Biochemist: The target is a GTP pyrophosphokinase from Pseudomonadota, possibly just one domain of it: MNLQRAIEIALEAHKGALDKGGNPYILHPLRLMLQMDSEEEMIVAILHDVVEDSEKWSFDKLHKEGFSKKIINSLRSVTKENENEDYEKFIDRSVKDKIGRKVKIADISDNLDISRLKEVTDKDILRINKYKKALEKLKL

The starting binder is a nanobody, numbered sequentially along its chain: DVQLVESGGGLVQPGGSLRLSCAASESISGIIVLAWYRQGPGEQRELVAVIFLSGLAFYADSVKGRFTISRDNAKNMVYLLMSNLRPEDTAVYYCNRNANAPWGQGTQVTVSS

How does it sit?

Structural biologist: Every structure and binding outcome here is computed rather than measured. The nanobody covers a largely hydrophobic, helical surface. In CDR1, its Ile32 rests on target Leu3, and its Val33 on Met33 and Leu34. Framework Leu47 meets target Arg31 and Leu34. In CDR2, Phe52 lies against target Ile7 and Leu30, and Phe58 against Leu11, Ile26 and Leu30. CDR3 supplies polar contacts: Ala99 and Asn100 hydrogen-bond along the target's stretch from Leu34 to Asp37.

Biochemist: Binder Arg97, in CDR3, only grazes target Leu34. Does Arg97→Lys make for less effective predicted binding?

Structural biologist: No, it is about equally effective, so arginine stays. Lysine keeps the positive charge and the same faint contact, which probably leaves the interface little to notice.

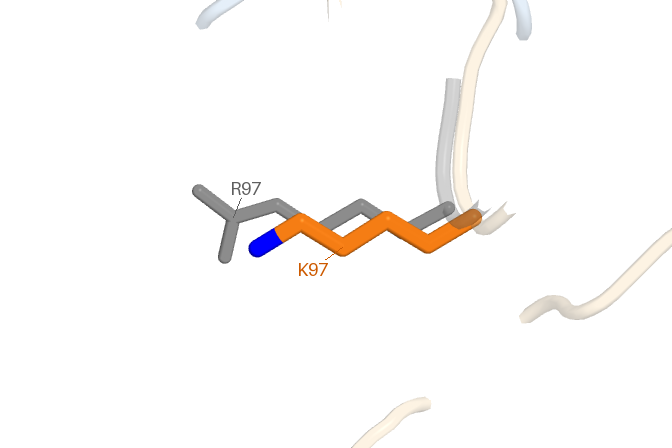
Arg97→Lys, with no target residue close enough to draw; close-ups show the old side chain in gray, the new in orange and target residues in blue. Here and below, any dashes link polar atoms that lie close in one sampled model; only those that persist from model to model count as bonds in the text.

Biochemist: Binder Phe58 covers target Leu11, Ile26 and Leu30. Would you expect Phe58→Val to loosen the hold?

Structural biologist: No, the predicted hold tightens greatly, and this becomes the best design so far. Valine gives up Leu11, keeps Ile26 and Leu30, and gains Leu27. I infer that a compact hydrophobic group nestles among these aliphatic side chains better than a broad ring.

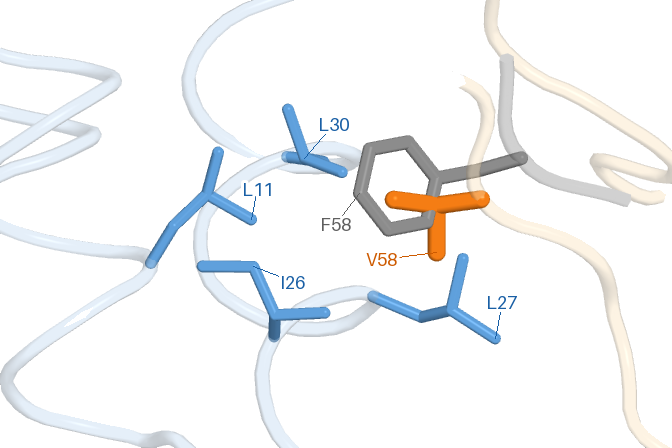
Phe58→Val with target Leu11, Ile26, Leu27 and Leu30.

Biochemist: Binder Asn100 hydrogen-bonds to target Asp37 and the backbone of Gln35. Is it correct that Asn100→Gly outperforms the best design so far?

Structural biologist: Incorrect; it is predicted to underperform. Glycine has no side chain for those bonds and just brushes Leu34. The pose shifts: binder Ile32 moves from target Leu3 to Met42, and Leu47 and Phe52 lose Arg31 and Leu30, respectively. The asparagine seems to help hold the nanobody in register.

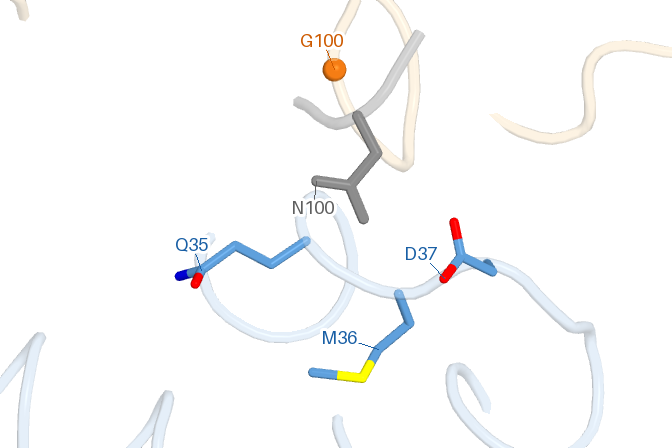
Asn100→Gly with target Gln35, Met36 and Asp37.

Biochemist: Binder Tyr59, in CDR2, has only glancing contact with target Pro24 and Leu27. Tell me if Tyr59→Phe compromises predicted binding.

Structural biologist: No, it is essentially intact, and tyrosine is retained. Phenylalanine skims the same residues, so the hydroxyl apparently contributes little.

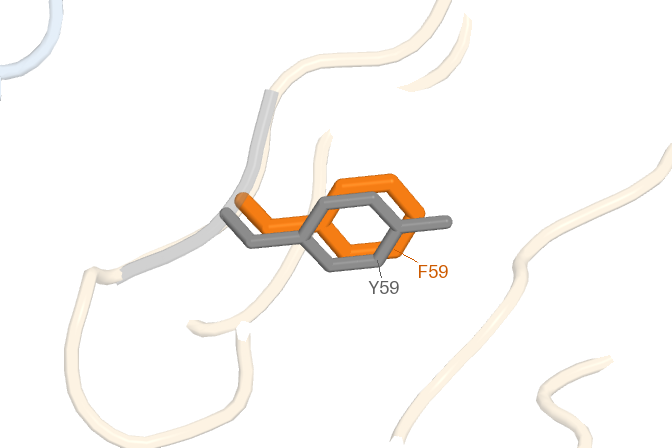
Tyr59→Phe, with no target residue close enough to draw.

Biochemist: Binder Val50, in CDR2, lightly touches target Leu30 and Leu34, while Asn98, in CDR3, leans on Leu34. Does Val50→Gln/Asn98→Tyr render the binder less effective?

Structural biologist: Yes, far less effective by prediction, and no reliable pose emerges. Glutamine might force a longer, polar group against the leucines, or tyrosine might crowd CDR3, but this mutant cannot separate the two.

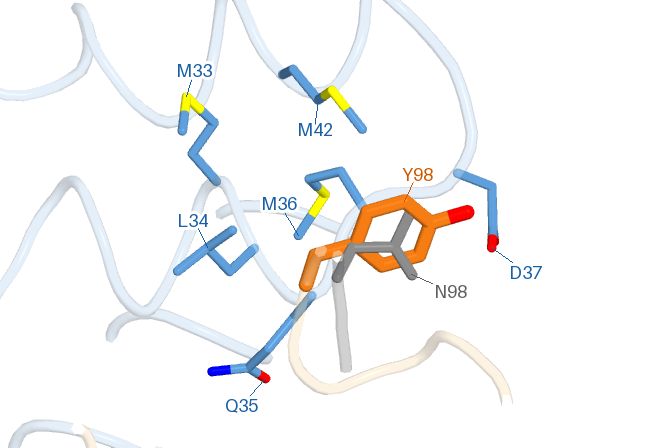
Asn98→Tyr, laid onto the earlier design's pose, with target Met33, Leu34, Gln35, Met36, Asp37 and Met42.

Biochemist: Binder Phe52 now spans target Ile7, Leu11 and Leu30. Would you expect Phe52→Asp to loosen the hold?

Structural biologist: Yes, the predicted hold loosens drastically, and the binder cannot be placed with confidence. A carboxylate is costly to strip of water, and these hydrocarbon side chains offer it nothing in return. Losing the ring's nonpolar surface probably compounds that.

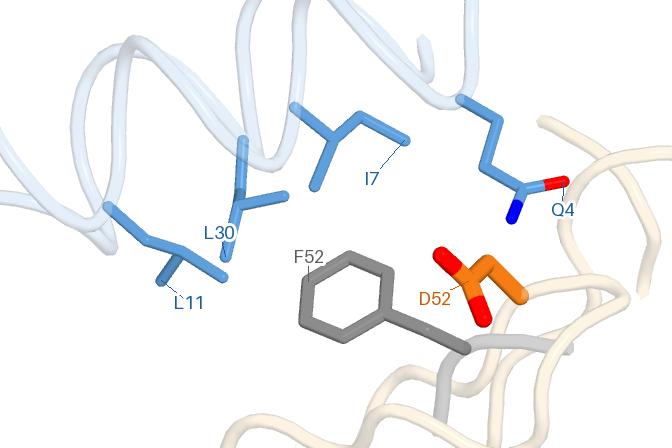
Phe52→Asp with target Gln4, Ile7, Leu11 and Leu30.

Biochemist: Binder Ile32 lies against target Leu3 and Gln4, and Val50 sits at the fringe of Leu30 and Leu34. Does Ile32→Pro/Val50→Arg outperform the best design so far?

Structural biologist: No, it is predicted to fall far short, with no trustworthy pose. Proline could distort CDR1, and arginine could bring bulk and an unpaired charge to the leucines. Either might be enough.

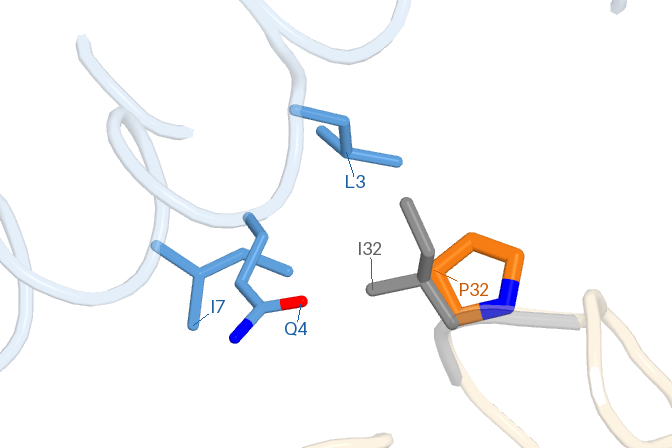
Ile32→Pro, laid onto the earlier design's pose, with target Leu3, Gln4 and Ile7.

Biochemist: Binder Leu56, in CDR2, just reaches target Leu11. Tell me if Leu56→Trp compromises binding.

Structural biologist: Yes, predicted binding is compromised. Tryptophan actually makes fuller contact with Leu11, so the contacts don't explain the loss. Perhaps the large ring is awkward to accommodate; more contact need not mean a better fit.

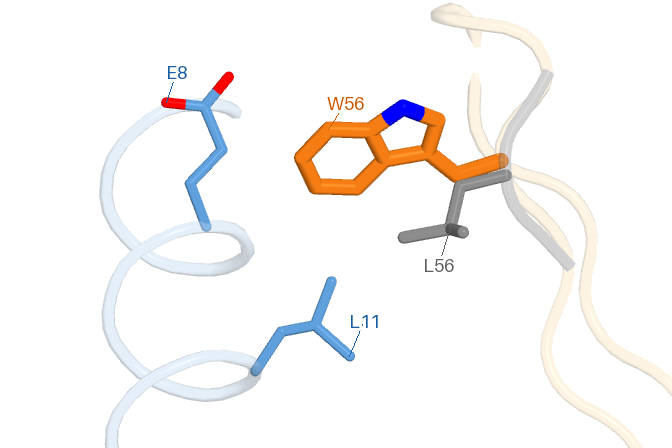
Leu56→Trp with target Glu8 and Leu11.

Biochemist: Binder Arg97 skirts target Leu34, and Asn98 rests against it. Does Arg97→Val/Asn98→Lys make the binder less effective?

Structural biologist: No, it is predicted to be more effective, and both substitutions carry forward in the new best design so far. Val97 remains peripheral, Lys98 lies against Leu34, and binder Val33 also engages that leucine. Lysine's long hydrocarbon stem may suit this surface, with its charge near target Asp37, but neither substitution can be credited alone.

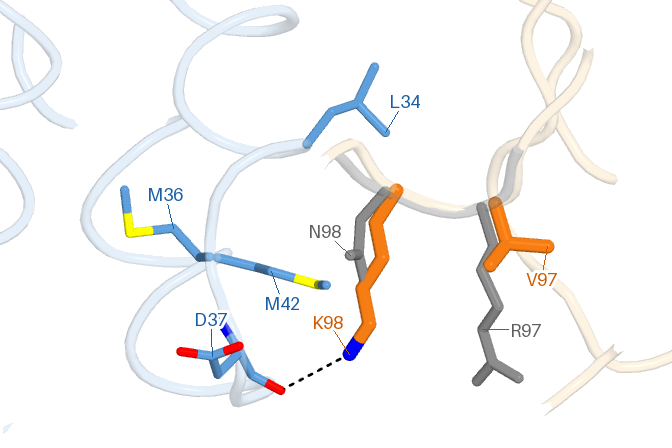
Arg97→Val/Asn98→Lys with target Leu34, Met36, Asp37 and Met42.

Biochemist: Binder Ala99 makes a backbone-to-backbone hydrogen bond with target Leu34 and contacts Gln35. Would you expect Ala99→Glu to loosen the hold?

Structural biologist: No, the predicted hold tightens, making this the best design so far. Glutamate preserves the backbone bond and lies along both Leu34 and Gln35. Binder Val33 and Lys98 ease off Leu34, while Ile32 gains contact with target Gln4, and Val58 with Leu30. No salt bridge appears, so the benefit may come from the longer side chain's packing and a small resettling.

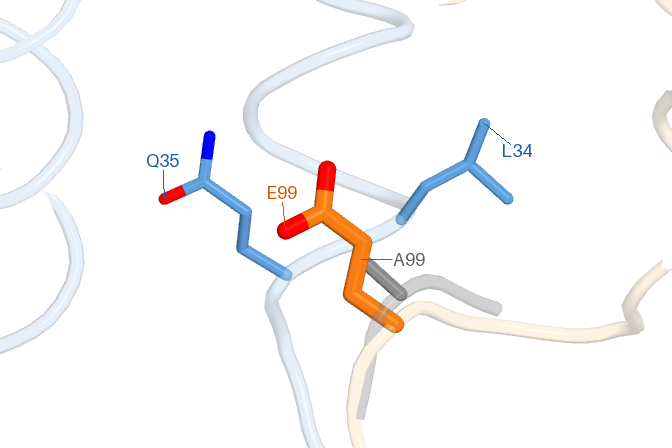
Ala99→Glu with target Leu34 and Gln35.

Biochemist: Binder Asn100 still bonds to the Gln35 backbone and to Asp37, which it also nestles against. Is it correct that Asn100→Arg outperforms the best design so far?

Structural biologist: Incorrect; it underperforms in the prediction, despite forming a salt bridge with Asp37 and a hydrogen bond to the Met36 backbone. The bond to Gln35 goes, and although some contacts appear elsewhere, binder Leu47, Val58 and Glu99 lose their packing against target Leu34, Leu30 and Gln35, respectively. The long arginine probably gains its charge partner at the expense of the surrounding fit.

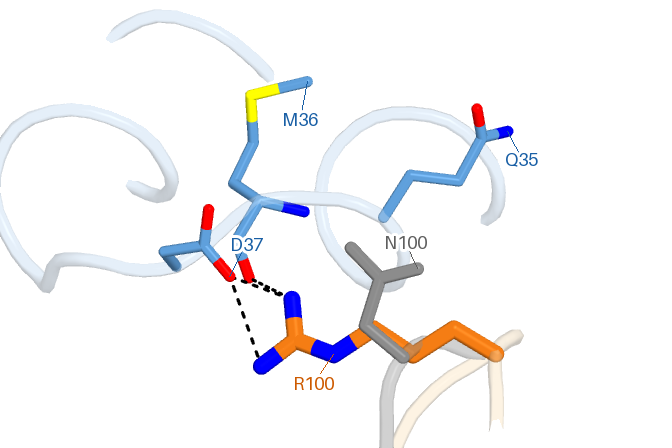
Asn100→Arg with target Gln35, Met36 and Asp37, the old binder laid onto the new pose.

Biochemist: Binder Val97 hardly meets target Leu34, and Asn100 has its bonds to Gln35 and Asp37. Tell me if Val97→Ile/Asn100→Asp compromises binding.

Structural biologist: Yes, it is predicted to suffer. Ile97 stays marginal, but Asp100 loses the hydrogen bonds and sets a negative charge beside Asp37. Binder Lys98 also loses a contact with target Met42. I suspect the aspartate, which has asparagine's shape without its hydrogen-donating amide, though two residues change together.

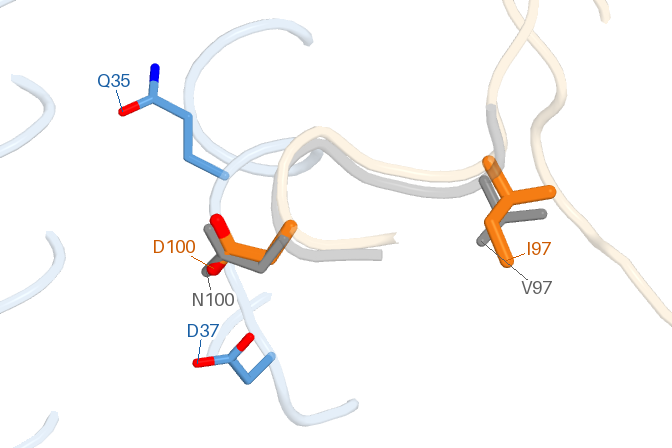
Val97→Ile/Asn100→Asp with target Gln35 and Asp37.

Biochemist: Binder Val50 grazes target Leu30, while Val58 fits against Ile26, Leu27 and Leu30. Does Val50→Trp/Val58→Ile render the binder less effective?

Structural biologist: Yes, far less effective in the model, with no dependable pose. Both substitutions add bulk near Leu30, so crowding is plausible. Tryptophan is much the larger change, but its role isn't isolated.

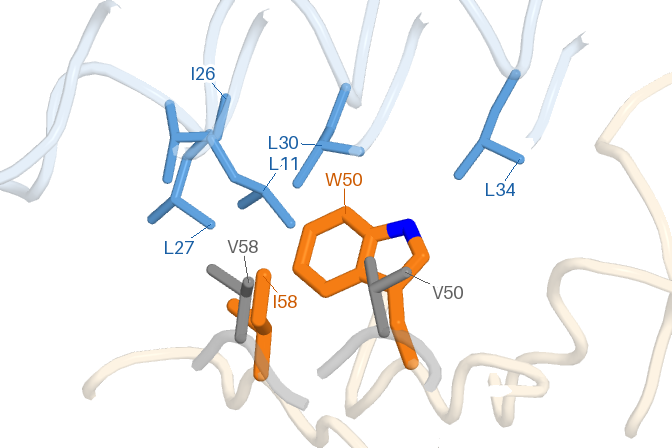
Val50→Trp/Val58→Ile with target Leu11, Ile26, Leu27, Leu30 and Leu34.

Biochemist: Take Val97→Ile by itself, where the valine only brushes target Leu34. Would you expect that to loosen the hold?

Structural biologist: No, the predicted hold is about the same, and valine stays. Isoleucine is just as peripheral, though binder Lys98 regains contact with Leu34. This points to Asn100→Asp as the source of the loss when the two were paired.

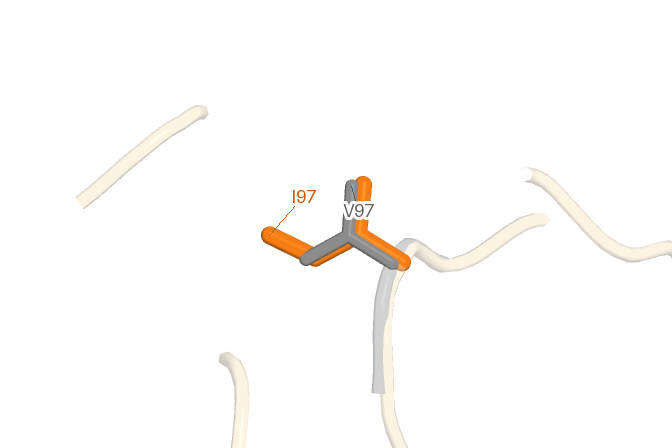
Val97→Ile, with no target residue close enough to draw.

Biochemist: Binder Val33 sits on target Met33, and Leu53, in CDR2, skims Gln4. Does Val33→Ser/Leu53→Lys outperform the best design so far?

Structural biologist: No, it is predicted to underperform by a wide margin. Serine makes only faint contact with Met33 and Leu34, and lysine remains at the edge of Gln4. Binder Ile32 also loses target Gln4, and Val58 loses Ile26. Removing the nonpolar cover over Met33 is a plausible cause, but the lysine may contribute.

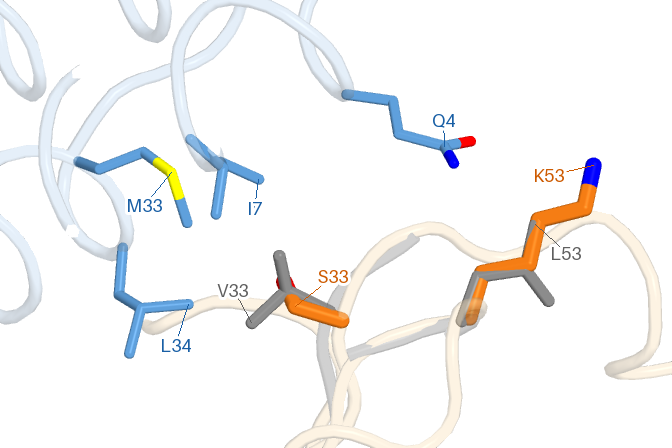
Val33→Ser/Leu53→Lys with target Gln4, Ile7, Met33 and Leu34.

Biochemist: Binder Leu56 now rests on target Leu11, and Val58 on Ile26, Leu27 and Leu30. Tell me if Leu56→Trp/Val58→Met compromises binding.

Structural biologist: Yes, predicted binding is severely compromised. Both new residues keep the same partners, but binder Phe52 loses target Leu11, and framework Asp61 loses a backbone hydrogen bond with target Asn23. The added bulk may prop the surfaces apart. Tryptophan already hurt alone in an earlier design, so methionine's share is uncertain.

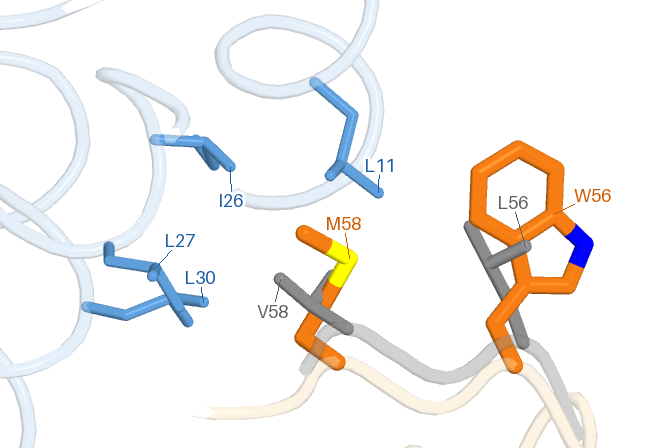
Leu56→Trp/Val58→Met with target Leu11, Ile26, Leu27 and Leu30.

Biochemist: Which design comes out best overall?

Structural biologist: The one carrying Phe58→Val/Arg97→Val/Asn98→Lys/Ala99→Glu. It has a confidently modelled interface and is predicted to bind far better than the start. Its sequence is: DVQLVESGGGLVQPGGSLRLSCAASESISGIIVLAWYRQGPGEQRELVAVIFLSGLAVYADSVKGRFTISRDNAKNMVYLLMSNLRPEDTAVYYCNVKENAPWGQGTQVTVSS

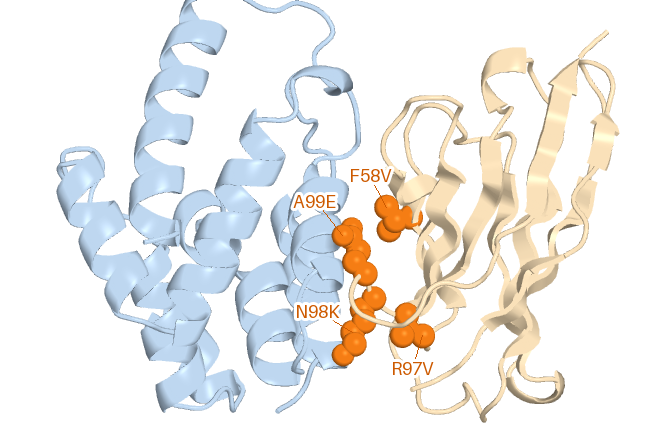
The final complex, with the target pale blue, the binder pale orange and side chains that differ from the start as orange spheres.

Biochemist: So what does this target want from a binder?

Structural biologist: The predictions favor closely fitted hydrophobic side chains over its helices. That means binder Phe52 against target Ile7, Leu11 and Leu30, and a compact Val58 against Ile26, Leu27 and Leu30, supported by Ile32, Val33, Leu47 and Leu56.

At the polar edge, they favor Asn100, whose neutral amide bonds to target Gln35 and Asp37, and Glu99 lying along Leu34 and Gln35. Lys98, which arrived together with Val97, ends up bonding to the Asp37 backbone and touching Met42. Binder positions 59 and 97 tolerate conservative changes.

They disfavor aspartate at binder position 52, tryptophan at 56, and glycine, arginine or aspartate at 100. Enlarging Val50 or Val58, or changing Ile32 or Val33, also looks risky, though that evidence comes only from paired substitutions. An extra contact or salt bridge is no guarantee of a gain; the fit around it has to survive.